Q: The target is leucine-responsive regulatory protein, with this sequence: MKKLSLDATDIRILSAVQQYGQLSKTKLAELVNLSPTPCWARLDRLKAAGYIRGYHATLALERIVDFTQVVVTVSLTHHRKTDFERFEAHIQGLDEVTDCVATGGGMDYVLKTATPSLAAFQAMMEEMLSADLQIDRYMTYIATRQVKTSRPNLAKLVANRS

The starting design is a 74-residue minibinder: GIYRFEMRIGGEPVIATVDVENEEIDDIRISRLEYRNLDDPSIPLSPEVQRLIEENQDVFVRMQRRFVRLYLRR

A model of the two together, with the target as the first chain:
């Protein structure tokens, strides 16, 4: 995605929306120290440019249901573009996989999974291994507690750019 | 043969020692499965990790069988 020029006020608006979700004109303007009309005009431009993909609730899942989290590292047998594309396409269809990053340095991918039980995790893993994805090896890191879940700090990410 | 696989449970490093009596890729049979601390096998696993393994023994057997199967395909 090509980045557009964003000023400090745009970043404050995006940060407020990221933290608080969908807000009224008045409340957003108050949070970012603007009058409502110019604040909303900026928000509309940011939405039109595609910088805000939507609004979603963040749930306290640990208060709602017991679930199992496992981190999986994966190395593929071969490292051709088509090997990566095949693996990644399969991952897109797995609801159990909540995050997947491509890495290097001894592994190809790191996955985060969430399932109703360890047995459900294993069943998902067995399906993945049977899908002819050319997995050479994998490791499991069974989580016993969630220490932190957070969104990236947009203000800090922008502040370190020249 | 005997196989050893690493894993992590709640930050605790674990080594599984898997004694396999039948190594046919579609019929892998495990005769013995033992879990120990990876860094120091003389130290017992924490009670939390021991309980998790005990409560999910069949799942852990399935995990190790798939590790063995993947190794044998190489």
């Amino acid at each position: 995605m090509k980045k557009l020029s964003l000023d400090a006020t745009d970043i404050r608006i995006l940060s407020a929306v990221q933290q608080y979700g969908q807000l009224s004109k008045t409340k957003l303007a108050e949070l970012v120290n603007l009058s409502p009309t110019p604040c909303w005009a900026r928000l509309d431009r940011l939405k039109a440019a595609g910088y805000i993909r939507g609004y979603h609730a963040t749930l306290a899942l640990e208060r709602i249901v017991d679930f199992t989290q496992v981190v999986v590292t994966v190395s593929l047998t071969h490292h051709r573009k088509t090997d990566f594309e095949r693996f990644e396409a399969h991952i897109q269809g797995l609801d159990e996989v909540t995050d997947c990053v491509a890495t290097g340095g001894g592994m190809d991918y790191v996955l985060k999974t969430a399932t109703p039980s360890l047995a459900a995790f294993q069943a998902m893993m067995e399906e993945m291994l049977s899908a002819d994805l050319q997995i050479d090896r994998y490791m499991t890191y069974i989580a016993t507690r969630q220490v932190k879940t957070s969104r990236p700090n947009l203000a800090k990410l922008v502040a370190n750019r020249s | 043969g005997i196989y050893r696989f690493e894993m992590r449970i709640g930050g605790e490093p674990v080594i599984a020692t898997v004694d396999v009596e039948n190594e046919e890729i579609d019929d892998i049979r495990i005769s013995r499965l033992e879990y120990r601390n990876l860094d120091d096998p003389s130290i017992p696993l924490s009670p939390e990790v021991q309980r998790l393994i005990e409560e999910n023994q069949d799942v852990f057997v399935r995990m190790q069988r798939r590790f063995v199967r993947l190794y044998l395909r190489r």

What site does it cover?

A: A target helix running through L118 to L129, and the neighbouring strand from D136 to I142. The binder's first strand pairs with the backbone of target T140 and I142, while its helix lies across both elements. All structures and effects here are predictions, with no binding measurements behind them.

Q: Taking the best design so far as the reference, what does G10L do?

A: It is predicted to weaken binding greatly. Binder G10 sits in a loop and forms a backbone hydrogen bond with target I142; with leucine, no reliable bound arrangement emerges. The loop may need glycine's small size or unusual backbone angles.

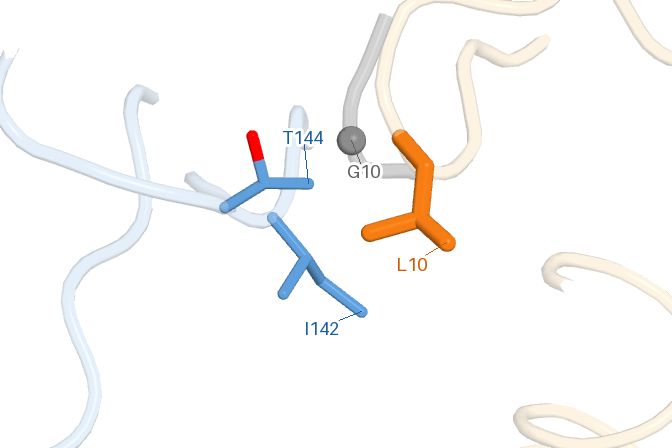
G10L near target I142 and T144, with the old side chain gray, the new one orange and target residues blue. Only one of the repeated predictions is pictured each time, with dashes for its possible hydrogen bonds; the text counts only contacts that most of the models share.

Q: What about N56S/V59Y, in the binder's helix?

A: Predicted affinity decreases sharply. N56 rests against target L118, and V59 against L118, A119 and Q122, but the candidate cannot be placed with confidence. Tyrosine may crowd the target helix, though the two changes are not separated.

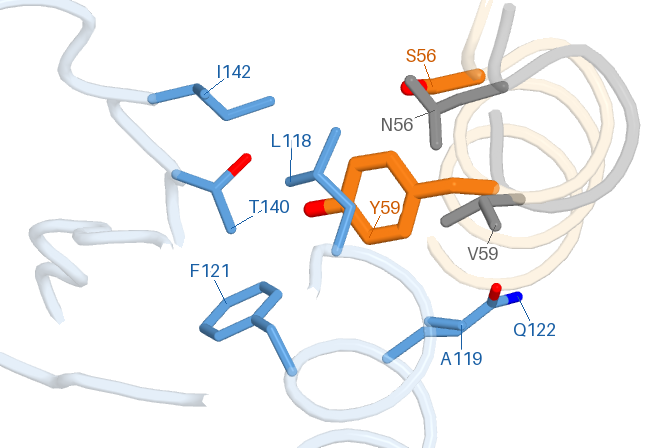
N56S/V59Y near target L118, A119, F121 and Q122.

Q: And R8G, in the first strand?

A: Predicted binding is stronger, and this becomes the reference. Glycine gives up arginine's contact with target Y141 but keeps the backbone hydrogen bonds to T140 and I142. The pairing evidently needs no side chain here, although the contacts do not explain the gain.

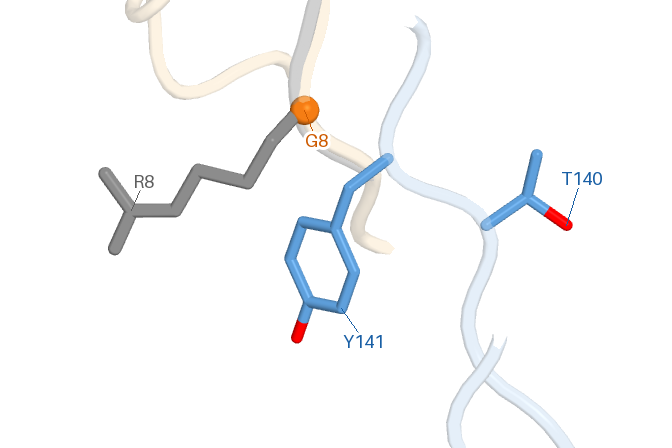
R8G beside target T140 and Y141.

Q: How does I9L/N56I fare?

A: It comes out far behind in the prediction. Binder I9 normally touches target I142, and N56 touches L118; the candidate has no dependable binding mode. Both changes alter side-chain shape against hydrophobic partners, and either could be responsible.

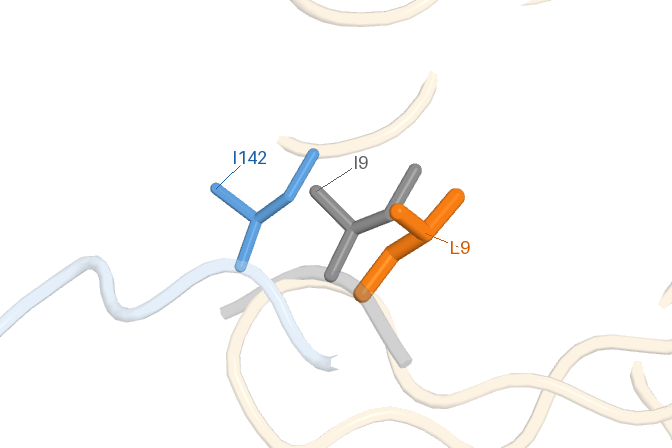
I9L beside target I142.

Q: What happens with F67W/L70S, further along the helix?

A: The pair is predicted to impair binding severely. F67 lies against target Y138 and L70 spans I135 through Y138, whereas the candidate finds no convincing position. Serine probably removes useful packing, and tryptophan may be too large.

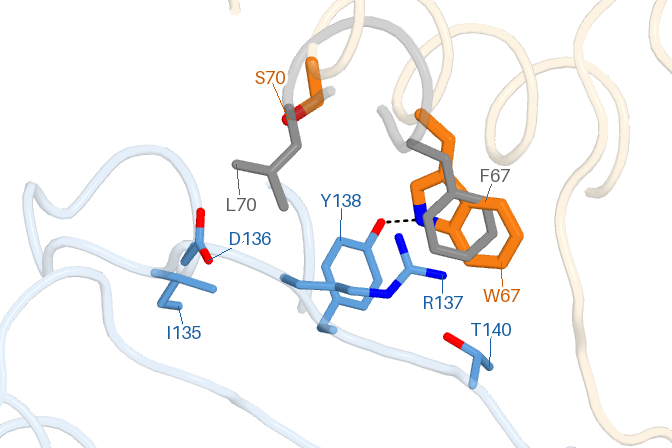
F67W/L70S near target I135, D136, R137 and Y138.

Q: What does R66S do?

A: Predicted affinity increases greatly, so the change joins R8G in the reference. Arginine reaches from the helix to target E126 and L129, while serine instead hydrogen-bonds to Q122. Binder R62 gains a backbone hydrogen bond to Q122 too, and binder M7 and L52 now meet target T140 and L118, respectively. The shorter side chain may let the helix seat better.

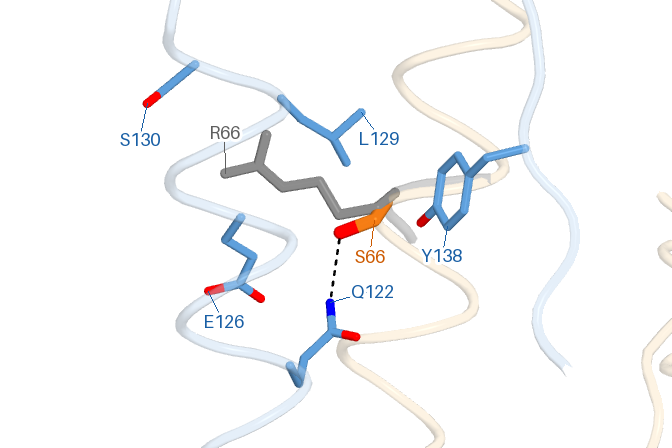
R66S near target Q122, E126 and L129.

Q: And N56L by itself?

A: Predicted binding is much weaker. Leucine still touches target L118, but binder M7, L52 and M63 lose their respective contacts with target T140, L118 and I142. Although leucine looks a natural partner for L118, it seems to disturb the surrounding fit.

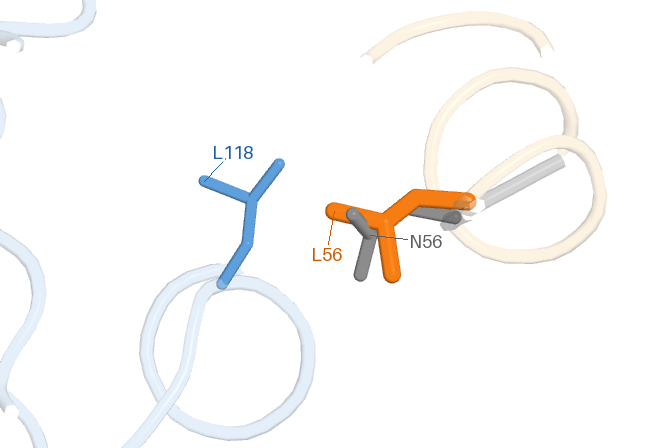
N56L beside target L118.

Q: What about N56W/F60D?

A: This is predicted to weaken binding drastically. Both original residues contact target L118, with F60 also covering I142, and no credible complex remains. Burying aspartate's charge there is probably costly, and tryptophan's bulk may add to the problem.

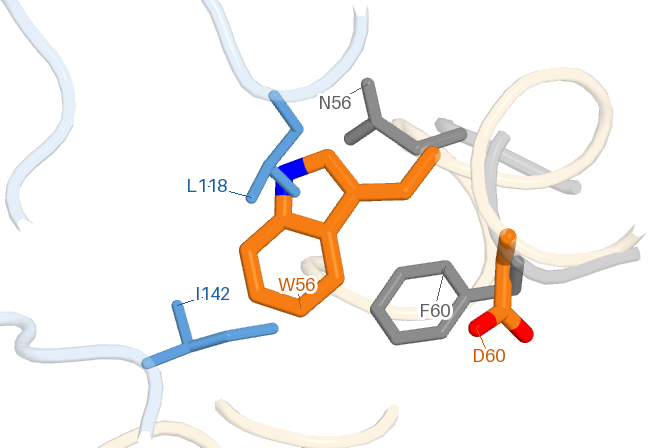
N56W/F60D laid onto the earlier design's pose, near target L118 and I142.

Q: How does R73F compare, near the helix's end?

A: Predicted affinity is about unchanged, so R73 stays. Arginine only grazes target L129, and phenylalanine finds no lasting partner, which suggests a peripheral position. Binder M63 also loses contact with target F121, at no evident cost.

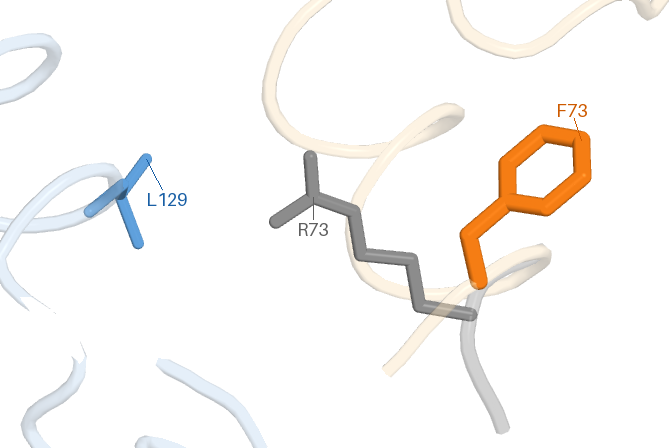
R73F near target L129.

Q: What comes of S66Y/F67E?

A: It comes out behind in the prediction. Y66 trades serine's bond to target Q122 for contacts with E126 and L129, including a hydrogen bond to the E126 backbone. E67 stays against target Y138 and adds a hydrogen bond. However, binder M7, L52 and V59 each lose a packing contact, which may outweigh the new bonds.

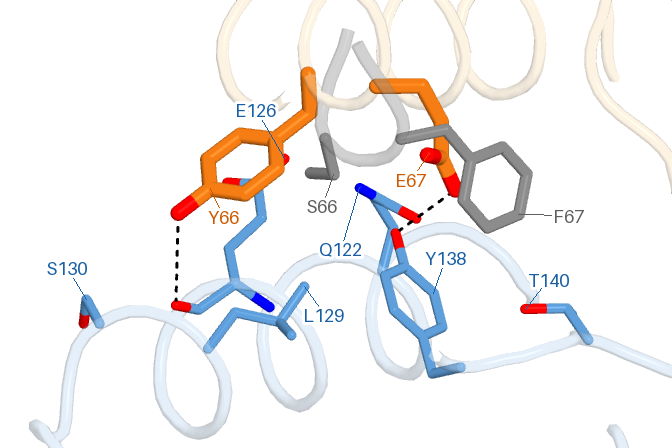
S66Y/F67E near target Q122, E126, L129 and Y138.

Q: And Y35L/F67Q?

A: The pair is predicted to improve binding, and both changes are carried forward. Q67 keeps the contact with target Y138 and hydrogen-bonds to its backbone, as an amide can at an exposed strand edge, though binder M7, L52 and M63 lose some packing. Position 35, in the binder's third strand, has no persistent target contact either way. Neither change can take the credit alone.

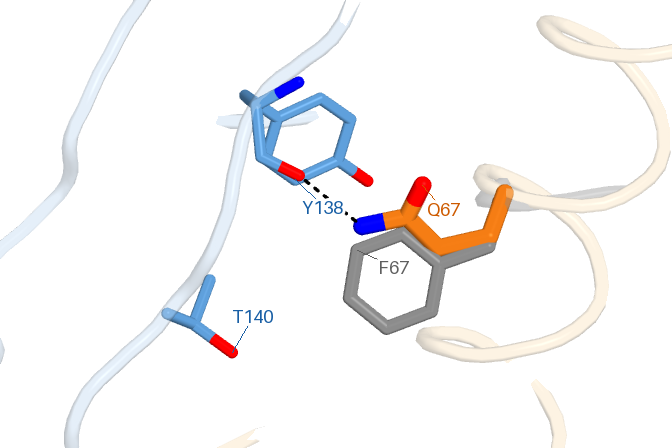
F67Q beside target Y138 and T140.

Q: What does Q67R do from there?

A: Predicted binding is much the same, and Q67 stays. Arginine preserves both the packing against target Y138 and the bond to its backbone, so either donor seems to serve. Binder L52 regains target L118 without clear benefit.

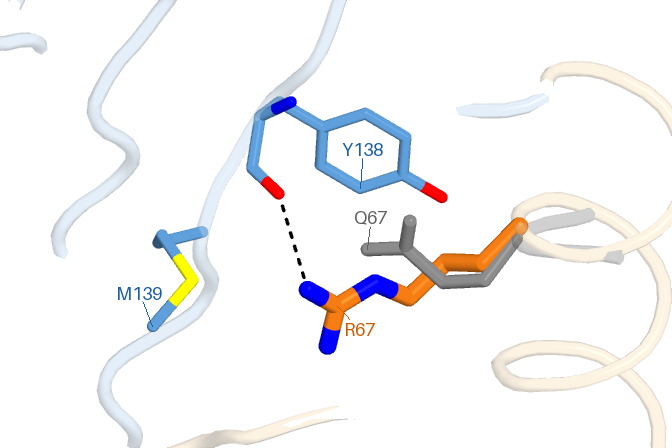
Q67R beside target Y138 and M139.

Q: What about F60L?

A: It comes out level in the prediction, leaving F60 in place. The smaller leucine only brushes target L118 and I142, but binder L52 now reaches I142, perhaps compensating for the missing ring.

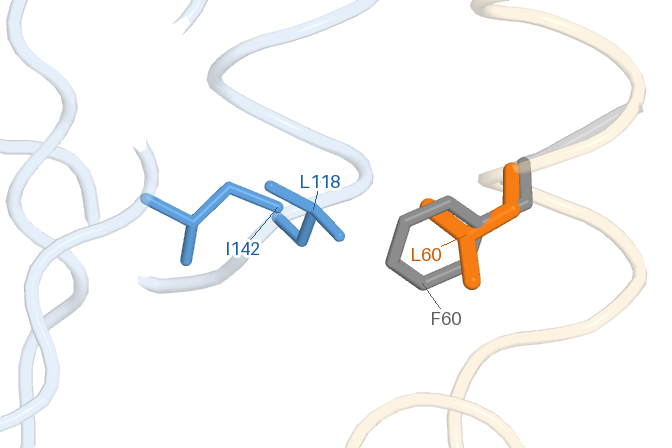
F60L near target L118 and I142.

Q: How does M63Y/S66Y fare?

A: Predicted affinity decreases steeply. M63 sits against target F121, Q122 and T140; tyrosine exchanges F121 for Y138 and hydrogen-bonds to T140. Y66 moves onto target E126 and L129, and the hydrogen bonds from binder positions 62 and 66 to Q122 disappear. Two large rings may keep the helix from seating.

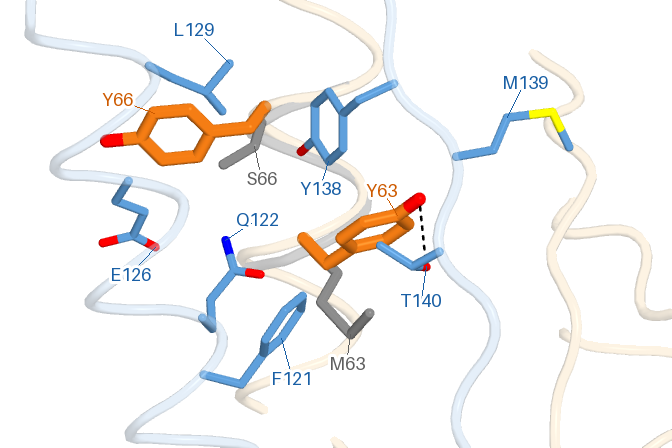
M63Y/S66Y near target F121, Q122, E126, L129, Y138 and T140.

Q: And V59Y/Q67F?

A: Predicted binding is far weaker. Y59 keeps target L118 and Q122 but swaps A119 for F121, while F67 loses the bond to the Y138 backbone. Binder F60, M63 and L70 each lose a contact, although L52 gains one, suggesting a shifted helix.

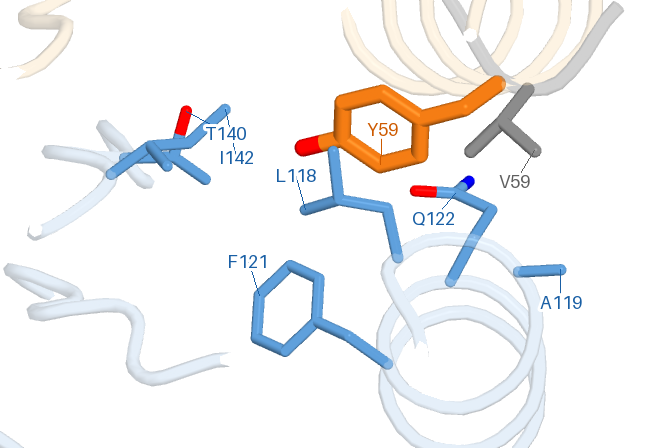
V59Y near target L118, A119, F121 and Q122.

Q: What does Q67F do alone?

A: Predicted affinity hardly moves, so the reference stands. Phenylalanine lies against target Y138 without the hydrogen bond, and binder M7 regains target T140. This points to V59Y as the main liability in the previous candidate. It also suggests that Y35L contributes to the Y35L/F67Q gain, in a way the contacts do not reveal.

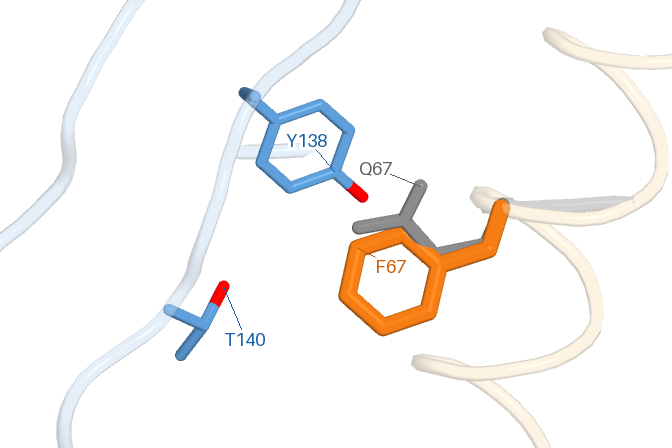
Q67F beside target Y138 and T140.

Q: What about E6P/M7L, in the first strand?

A: Predicted binding is essentially unchanged, and neither is kept. Proline sits more fully against target M139 than glutamate does, while L7 keeps faint contacts with M139 and T140 and loses one with I142. These side chains appear to contribute little.

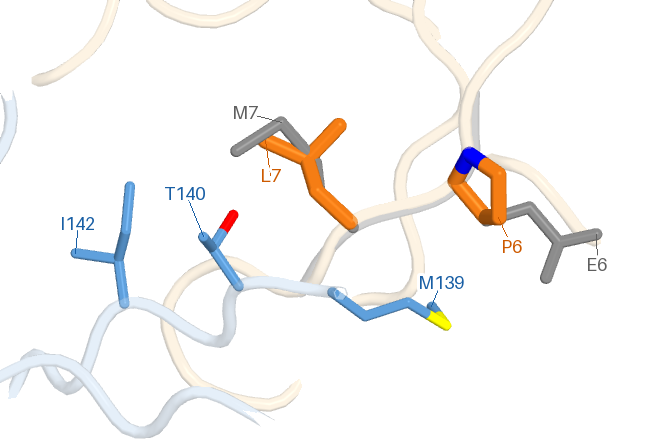
E6P/M7L near target M139, T140 and I142.

Q: How does Q67Y compare?

A: It roughly ties in the prediction, so Q67 remains. Tyrosine still touches target Y138 but hydrogen-bonds to T140 instead, and binder M7 and L52 recover their contacts with target T140 and L118. The exchange appears to be an even one.

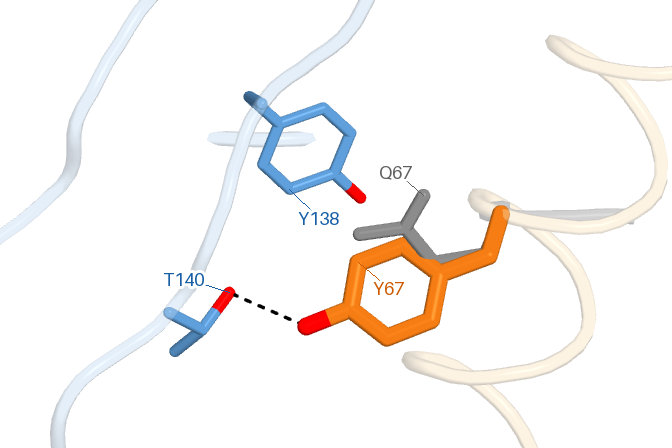
Q67Y beside target Y138 and T140.

Q: And G8S?

A: Predicted affinity stays about the same, and G8 is retained. Serine keeps the backbone bonds to target T140 and I142 and adds contact with Y141, while binder L52 meets target L118. Touching Y141 seems to bring little.

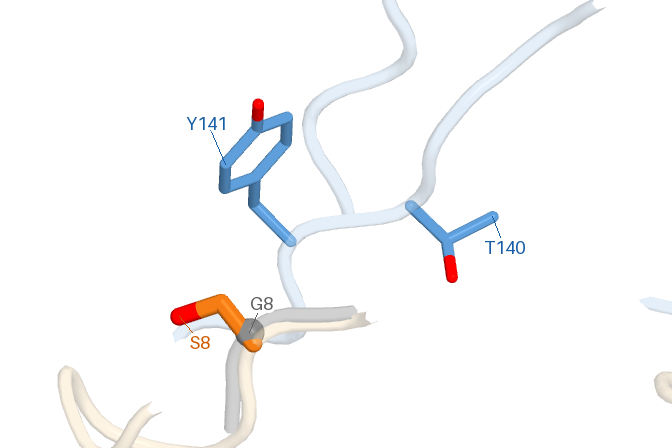
G8S beside target T140 and Y141.

Q: Which design is best overall?

A: The one carrying R8G/Y35L/R66S/F67Q. Its predicted binding is far stronger than the starting design's, and its interface is modelled with confidence. Its sequence is: GIYRFEMGIGGEPVIATVDVENEEIDDIRISRLELRNLDDPSIPLSPEVQRLIEENQDVFVRMQRSQVRLYLRR

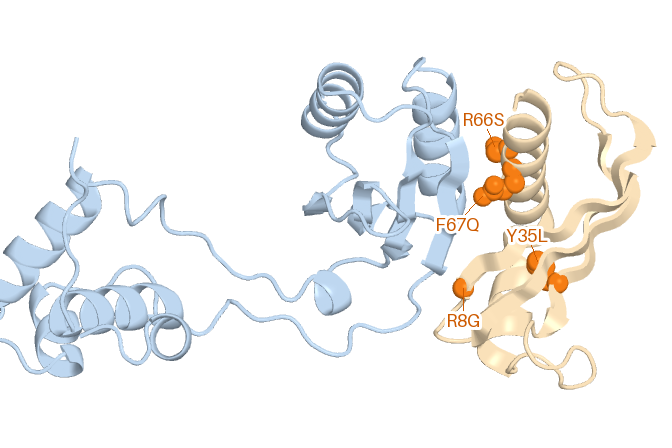
The whole final complex, with the target pale blue, the binder pale orange and side chains that differ from the start as orange spheres.

Q: What does this target want from a binder?

A: The predictions favor backbone pairing from binder positions 8 to 10 with target T140 and I142, using glycine or serine at 8, isoleucine at 9 and glycine at 10. Beside that strand, they favor a helix with a hydrophobic face: compact V59 against the target helix, phenylalanine or leucine at 60 near target L118 and I142, M63 against F121, and L70 along I135 to Y138.

Among polar contacts, they favor a small serine at binder position 66 bonding to target Q122. The best design also has salt bridges from binder R62 to target E126 and from binder R74 to target D136, though no candidate tests them. Binder position 67 accepts glutamine, arginine, phenylalanine or tyrosine against target Y138.

The predictions argue against leucine at binder position 10 or 56, where the original glycine and asparagine do best, and against tyrosine at 59. Aspartate at 60, tyrosine at 63 or 66 and serine at 70 also look unfavorable, with less certainty because each appears only alongside another change.